# A minibinder against the N-terminal domain of replication initiator protein A

The surface covered by the binder lies on the N-terminal domain of bacterial replication initiator protein A. It comprises an exposed strand, a neighbouring pair of tryptophans and a helical face with aromatic and charged side chains.

Target sequence: MTGLDQFSAITLEQMQTSESFFRMPWVLWEDTHYQNLVSDGKTLYGMMKNRLELSAKNGWVDEVGRVYIQFSNAEIQRYFNCSKPKAIKLKNALADYGLIYEVNQYSNADGQVANRIYVGNVMTYDAEKYKQERIERQEKAFQKRQEQHQKTPSKNILPGGQKN

Starting binder, 67 residues: EDEEIIRVIRAVLRRISRRVRRGVSLDDLPRRLYFRDADGDRLVPVPFRRVPDDDDDDYFVIRIPRL

This is the structural model for those sequences.
């Protein structure tokens, strides 16, 4: 047993310890349609959207190809450290904004089972505003490139030593 | 552990939402926010960045260090 074997070296796995990434649609803050959705509602939507990857891996897909999740009120209460009425209010807000659709399920063998939650796509209601901003950004980038070319206008590009 | 990660995400999104409500442009937000961990021993950086526009696929990414 060598001294290195007794040394607690940093491993490649430790360096690759996963950093969690949380993706949020920008539109939830930029589109005026969503401006009154409280931040915890936006957070809950992001959590539900994030769970879709697990559901897809597990084959939780209905007959027309829509992926669904399960997300209980108890889970919401635990994650948000909130009352059951608050958890229900958050879920209802998402449904009211068309960001989720919850379906009750029933089994003759087991009675009511856990509900399916379908996660909706975020829609752009201020589409012309975003299109105009994109055009303006592209025009500014073009002007900066033109100004840079004009700052070095007469640099001789003729190959002085080439062909020589 | 999951609950602590969600607590940090909630705090970040609450700060972003408050600044946007006050009229701060999303492009003017800082590239990271700092939160003190549960023990109070260190500031945890939470990077925040806009990913390039692809129609309605604009989003931002929050990197959450392991707590």
């Amino acid at each position: 047993m060598t001294g290195l074997d007794q040394f607690s070296a940093i491993t490649l796995e430790q360096m690759q310890t996963s950093e969690s990434f949380f993706r949020m649609p920008w539109v939830l803050w930029e589109d005026t349609h969503y401006q009154n959705l409280v931040s915890d509602g936006k957070t809950l939507y992001g959590m539900m959207k994030n769970r879709l990857e697990l559901s897809a891996k597990n084959g939780w897909v209905d007959e027309v190809g829509r992926v669904y999740i399960q997300f209980s009120n108890a889970e919401i209460q635990r994650y948000f450290n909130c009352s059951k009425p608050k958890a229900i209010k958050l879920k209802n807000a998402l449904a009211d904004y068309g960001l989720i659709y919850e379906v009750n399920q029933y089994s003759n063998a087991d009675g009511q089972v856990a509900n399916r939650i379908y996660v909706g796509n975020v829609m752009t209601y201020d589409a012309e505003k975003y299109k105009q901003e994109r055009i303006e950004r592209q025009e500014k980038a073009f002007q900066k490139r033109q100004e840079q070319h004009q700052k070095t206008p007469s640099k001789n590009i003729l190959p002085g030593g080439q062909k020589n | 552990e999951d609950e602590e990660i969600i607590r940090v995400i909630r705090a970040v999104l609450r700060r972003i939402s408050r600044r946007v409500r006050r009229g701060v442009s999303l492009d003017d937000l800082p590239r990271r926010l700092y939160f003190r961990d549960a023990d109070g021993d260190r500031l945890v950086p939470v990077p925040f960045r806009r990913v390039p526009d692809d129609d309605d696929d604009d989003y931002f990414v929050i990197r959450i260090p392991r707590l």

The binder's third strand pairs with target Ser20 through Trp26, while its first helix runs from target Tyr79 to Trp29. All structures here are models, and whether an edit strengthens, weakens or preserves binding is decided by computation, not measurement. Each candidate is compared with the parent, the best design so far. Edited positions always belong to the binder.

## The paired strand and the tryptophan patch

Against the parent, the Tyr59→Glu candidate is probably an equally good binder. Tyrosine packs and hydrogen-bonds with target Arg23, whereas glutamate forms salt bridges with Arg23 and Lys49 and touches Met24. The exchange appears even, and the parent stays.

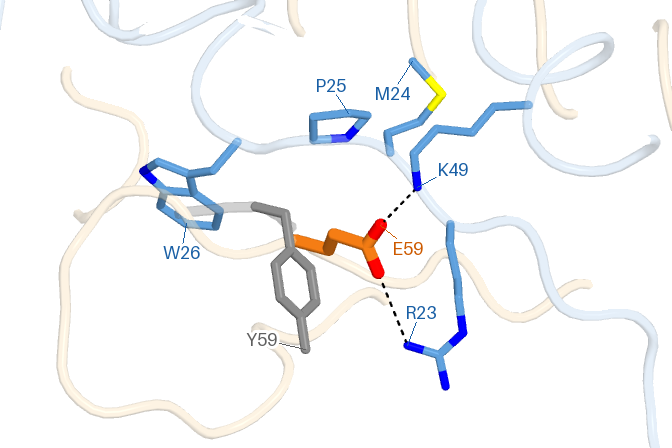
Tyr59→Glu near target Arg23, Met24 and Lys49, with the old side chain gray, the new one orange and target residues blue. The close-ups each come from a single predicted structure, whose polar contacts are dashed; some don't hold up in repeat predictions, and the text doesn't count them.

Predicted binding under Leu13→Val and Leu26→Met is improved. The shorter valine trades target Met24 and Thr43 for Ser39 while keeping Trp29, and methionine preserves the packing on target Trp26 and Trp29. Binder Asp58 also gains a salt bridge to target Arg134. Neither edit can be credited alone, and both are carried forward.

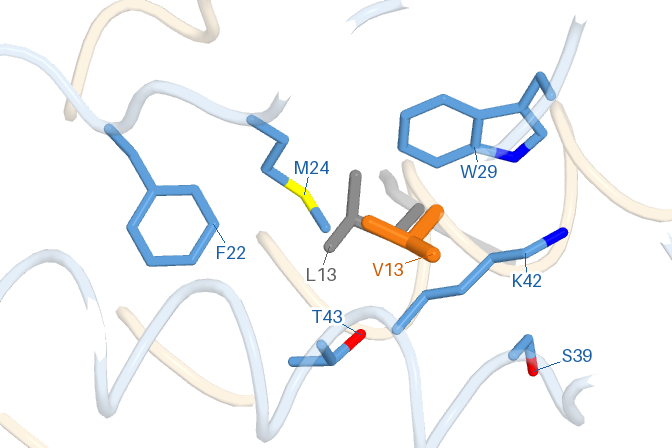
Leu13→Val near target Met24, Trp29, Ser39 and Thr43.

The next candidate combines Ile16→Asn, Met26→Tyr and Asp57→Val. Computed binding is greatly diminished, and no reliable pose emerges. In the parent, Ile16 and Met26 lie against the target's tryptophans, while Asp57 only grazes the surface. A polar amide or a bulky ring may fit that patch badly, but the cause is unresolved.

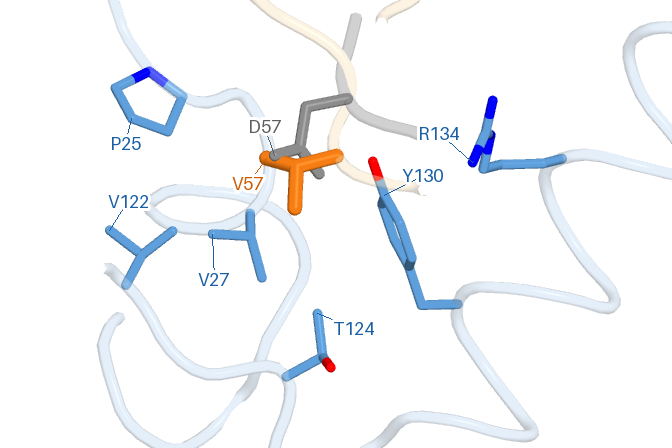
Asp57→Val near target Val27, Tyr130 and Arg134.

## The charged rim and the adjoining strand

With Arg50→Asn, the modelled association seems to deteriorate. Arginine packs on target Trp26 and Arg137 and forms a salt bridge with Glu30; the short, neutral asparagine keeps only Trp26. The bridge and extra packing apparently outweigh repulsion from Arg137.

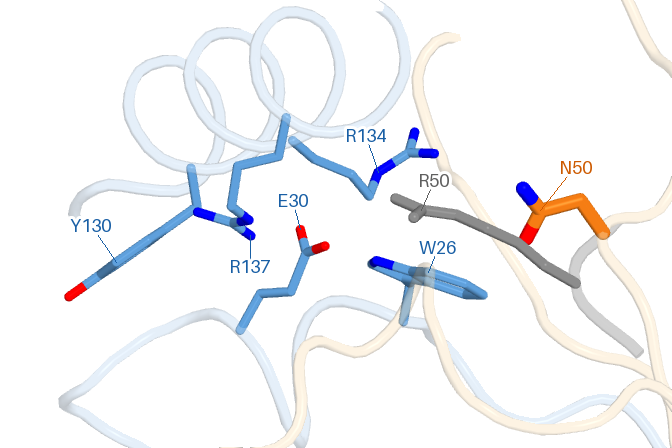
Arg50→Asn near target Trp26, Glu30 and Arg137.

For predicted binding, Tyr59→Asn, Phe60→Leu and Arg63→Lys together are neutral. Asn59 packs on target Arg23 and Met24, Leu60 keeps the backbone bond to Met24 but leaves Trp29, and Lys63 still rests on Phe21. The pose shifts, bringing other binder residues onto target Trp26 as some old contacts lapse. The parent is retained.

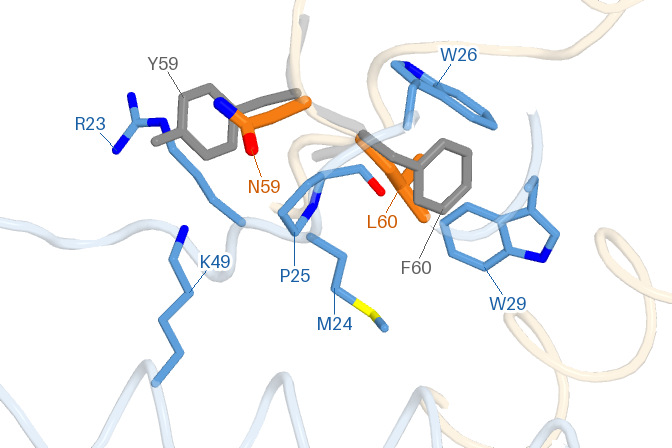
Phe60→Leu and Tyr59→Asn near target Arg23, Met24, Trp26 and Trp29.

With Ile6→Tyr, Arg21→His and Arg63→Trp, computed affinity decreases. Tyr6 still meets target Met47 and Tyr79, Trp63 still meets Phe21, and His21 loses a marginal contact with Gln35. The pose shifts, perhaps to accommodate the larger rings, although the contacts identify no single cause.

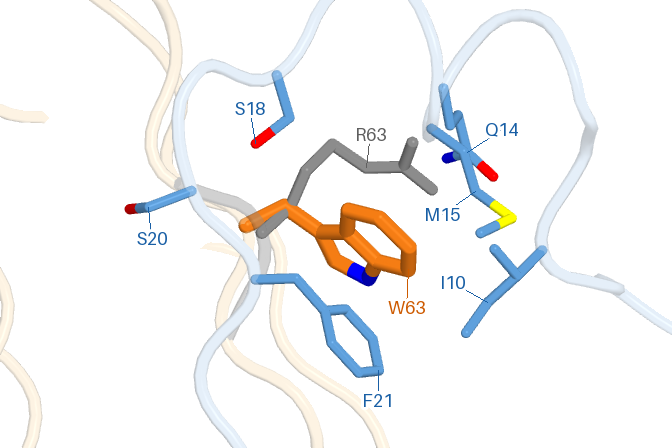
Arg63→Trp near target Ser20 and Phe21, with the old binder laid onto the new pose.

The candidate with Phe60→Leu alone is probably a stronger binder than the parent. Both residues make the backbone bond to target Met24 and pack on Trp26 and Trp29, so the contacts do not explain the gain. A smaller aliphatic side chain may settle more easily against the two rings. Leu60 is carried forward.

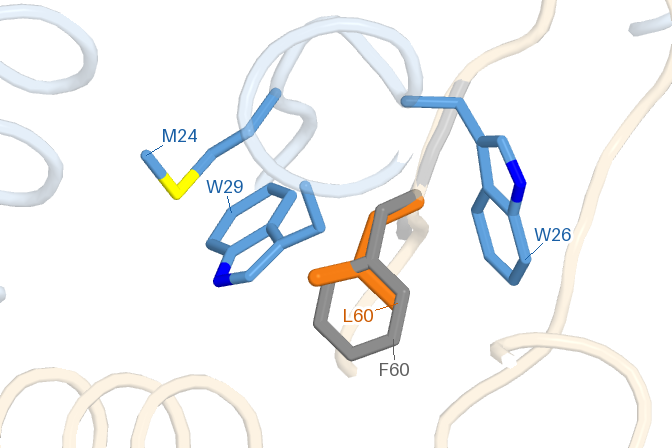
Phe60→Leu beside target Met24, Trp26 and Trp29.

Predicted binding under Ile16→Tyr, Met26→Leu and Ile64→Arg is severely impaired, with no dependable pose. Leucine occupied position 26 in the starting design, so suspicion falls more on the others. Tyrosine may crowd target Trp29, and arginine adds charge where isoleucine packs and pairs with target Ser20.

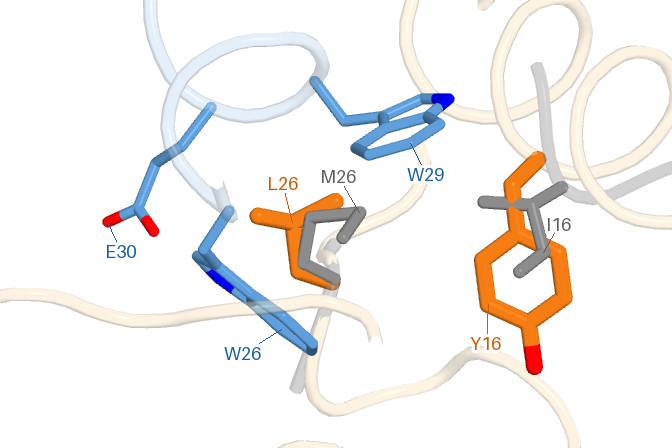
Met26→Leu and Ile16→Tyr near target Trp26, Trp29 and Glu30, with the candidate laid onto the parent's pose.

Asp58→Leu and Arg63→Gln are examined next. Computed binding is essentially unaffected. Their salt bridges to target Arg134 and Glu19 disappear, as does binder Arg50's to Glu30. Leu58, however, keeps the backbone bond to target Trp26 and packs on Arg137, Gln63 stays on Phe21, and binder Ile16 and Val20 reach Trp26. New packing may offset the lost charge pairs; the parent stays.

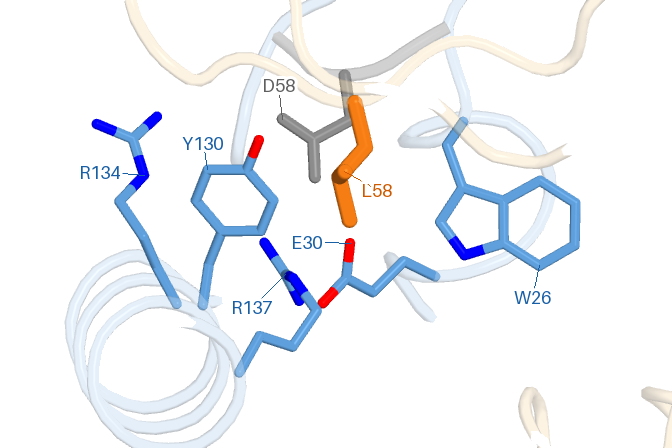
Asp58→Leu near target Trp26, Arg134 and Arg137.

## The first helix and its flanking contacts

With Ile6→Leu, Arg50→Lys and Arg66→Leu, the modelled association seems to weaken. Leu6 keeps target Met47 and Tyr79, but nearby binder Glu3 loses Arg78 and Tyr79. Lys50 retains its charge yet misses target Glu30, and position 66 remains peripheral. Either loss could contribute.

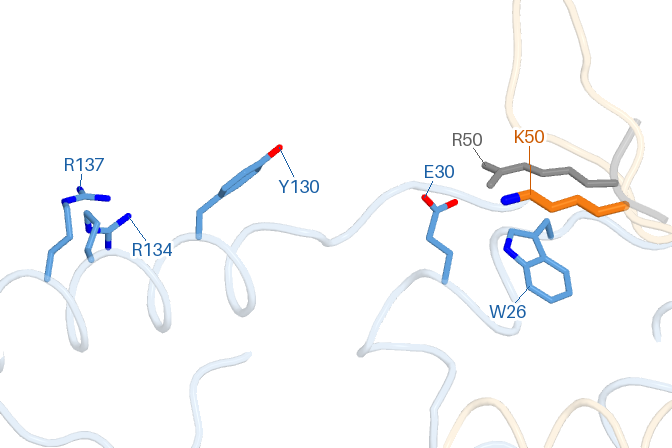
Arg50→Lys near target Trp26, Glu30 and Arg137.

Together, Arg10→Ser and Pro52→Ala are predicted to be detrimental. Arg10 forms a salt bridge with target Asp40, packs on Thr43 and Phe80, and hydrogen-bonds to the Phe80 backbone; serine scarcely reaches them. Binder Arg14 takes over the bridge, apparently without making up the loss. Ala52 also gives up proline's contact with target Gly160.

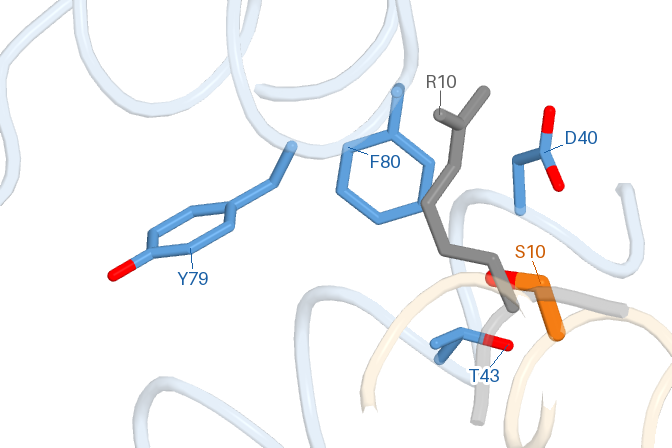
Arg10→Ser near target Asp40, Thr43 and Phe80.

The computed affinity of the Asp2→Ser candidate is maintained. Both side chains merely brush target Tyr79, suggesting that this charge contributes little. The edit is not adopted.

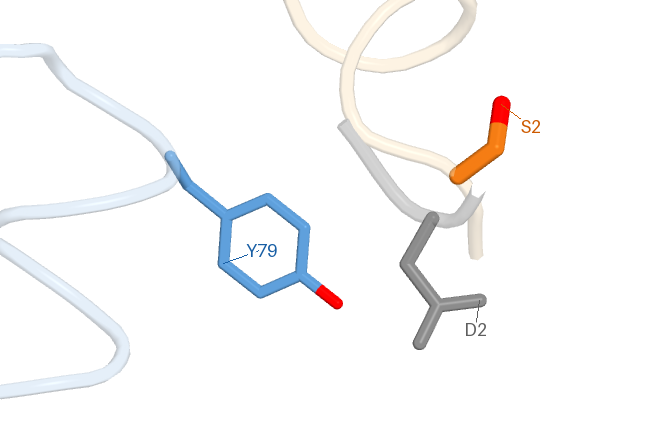
Asp2→Ser beside target Tyr79.

Relative to the parent, the candidate with Ile6→Glu and Arg50→Gln is probably the weaker binder. Glu6 places a charge against target Met47 and Tyr79, a largely nonpolar site, and binder Glu3 again loses Arg78 and Tyr79. Gln50 makes no lasting contact, giving up both target Trp26 and Glu30.

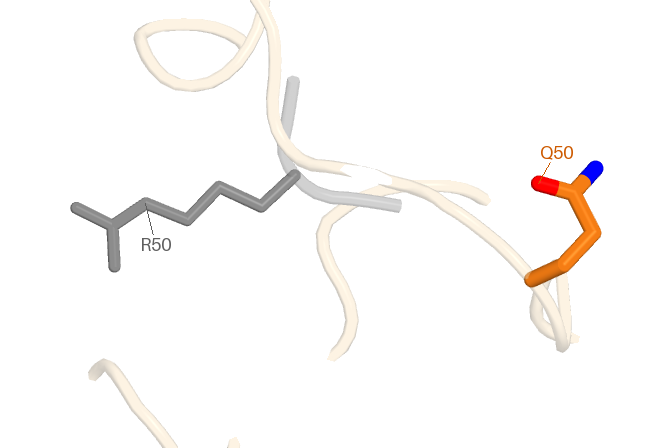
Arg50→Gln, with the old binder laid onto the new pose and no target residue close enough to draw.

Predicted binding under Asp2→Trp and Ile62→Phe is impaired. Trp2 now packs on target Tyr79, while Phe62 keeps the backbone bond and packing with Phe22 and adds Met24. The added contacts do not explain the decline, though either ring might introduce strain.

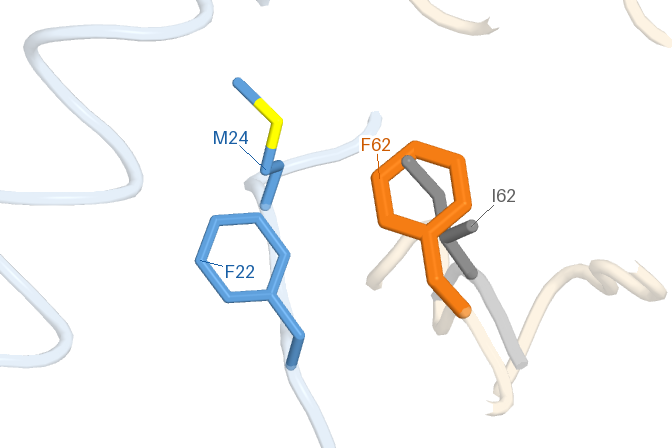
Ile62→Phe beside target Phe22 and Met24.

Another candidate combines Glu3→Val, Ile16→Val and Ser17→Asp. Computed binding is enhanced. Val3 still packs on target Arg78 and Tyr79 without the salt bridge, and Val16 touches Trp26 as well as Trp29. Asp17 keeps serine's hydrogen bond to target Trp29, packs on Ser39 and adds a salt bridge to Lys42. This charge pairing is a plausible contributor, but no edit is isolated. All three are carried forward.

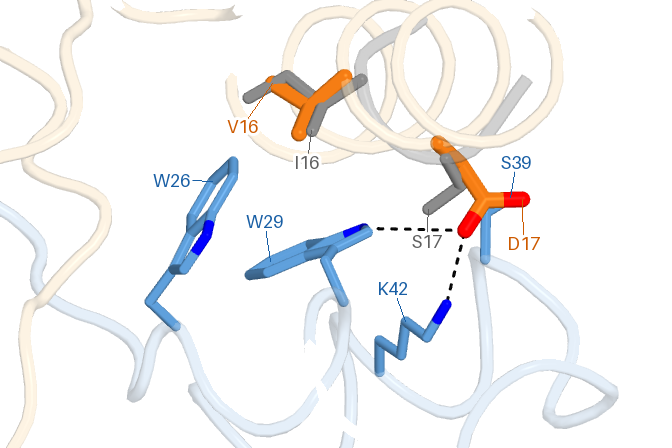
Ser17→Asp and Ile16→Val near target Trp26, Trp29, Ser39 and Lys42.

## The loop and strands behind the helix

With Pro52→Ser and Asp58→Ile, the modelled association seems to deteriorate sharply, leaving no credible pose. In the parent, both residues pack on target Arg137, and Asp58 also forms a salt bridge with it and a backbone bond with Trp26. Since leucine was tolerated at 58 in an earlier parent, isoleucine's branching near the backbone or the loss of proline's rigidity may matter more than charge.

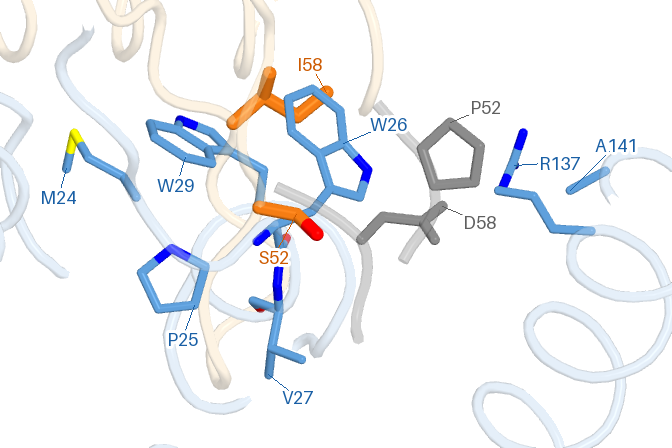
Asp58→Ile and Pro52→Ser near target Trp26 and Arg137, with the candidate laid onto the parent's pose.

For predicted binding, Pro45→Ile is detrimental. Neither residue touches the target consistently, yet binder Asp57 loses target Val27 and Tyr130. The effect is presumably indirect, with proline helping to shape the fold that presents this loop.

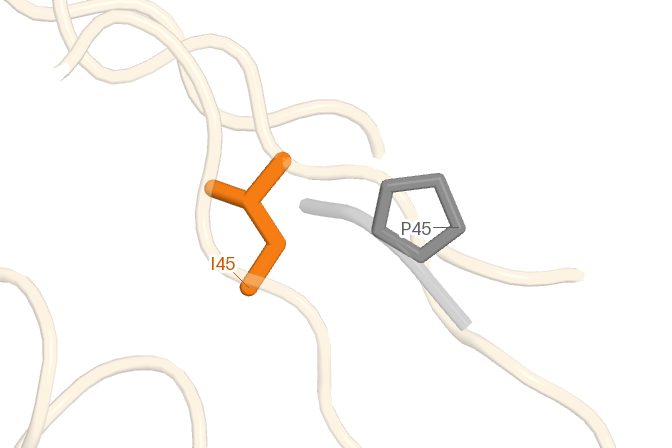
Pro45→Ile, with the old binder laid onto the new pose and no target residue close enough to draw.

With Tyr59→Pro and Arg63→Ser, computed affinity decreases. Pro59 keeps target Arg23 but loses Met24 and Pro25, while Ser63 keeps Phe21 without the bridge to Glu19. Binder Asp57 also loses target Tyr130, and Asp58 its packing on Trp26. Other residues were tolerated at both positions, so proline's constrained backbone may be distorting the strand's entrance.

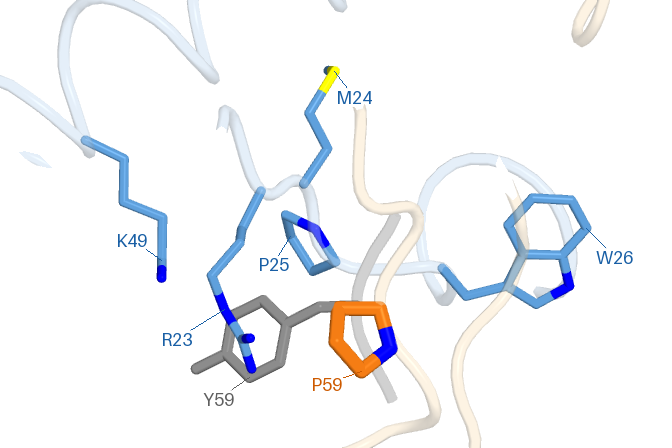
Tyr59→Pro near target Arg23, Met24 and Pro25.

## The assembled interface

The best design carries Glu3→Val, Leu13→Val, Ile16→Val, Ser17→Asp, Leu26→Met and Phe60→Leu. It is predicted to bind far better than the starting design, with a confidently modelled interface.

Final sequence: EDVEIIRVIRAVVRRVDRRVRRGVSMDDLPRRLYFRDADGDRLVPVPFRRVPDDDDDDYLVIRIPRL

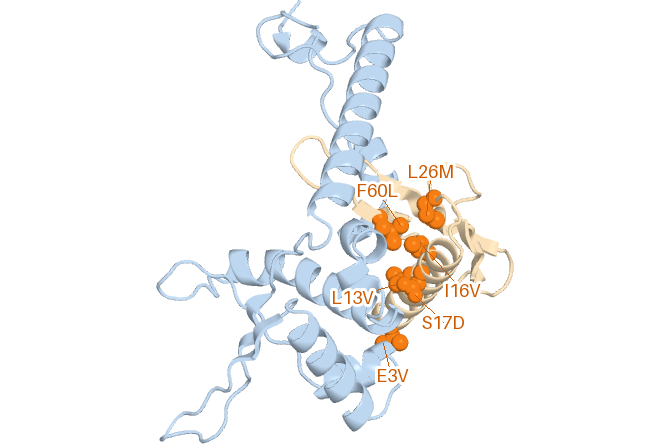
The final complex, with the target pale blue, the binder pale orange and side chains differing from the start as orange spheres.

The predictions favor a binder whose positions 58, 60, 62 and 64 pair through the backbone with target Trp26, Met24, Phe22 and Ser20. Around the target's tryptophans they favor modest nonpolar side chains: leucine at 60, the best-isolated gain, with valine at 16 and methionine at 26. Along the helix, the preferred design has Ile6 against target Met47 and Tyr79, and Val13 against Ser39.

Charged residues are favored where they reach a partner: binder Arg10 with target Asp40, Asp17 with Lys42, and Arg50 with Glu30. Binder positions 2, 59 and 63 tolerate some polar replacements. The predictions discourage shortening Arg10 or Arg50, removing Pro45 or Pro52, introducing proline at 59, and placing large rings at 6, 16 or 62, although most of these cautions rest on combined edits.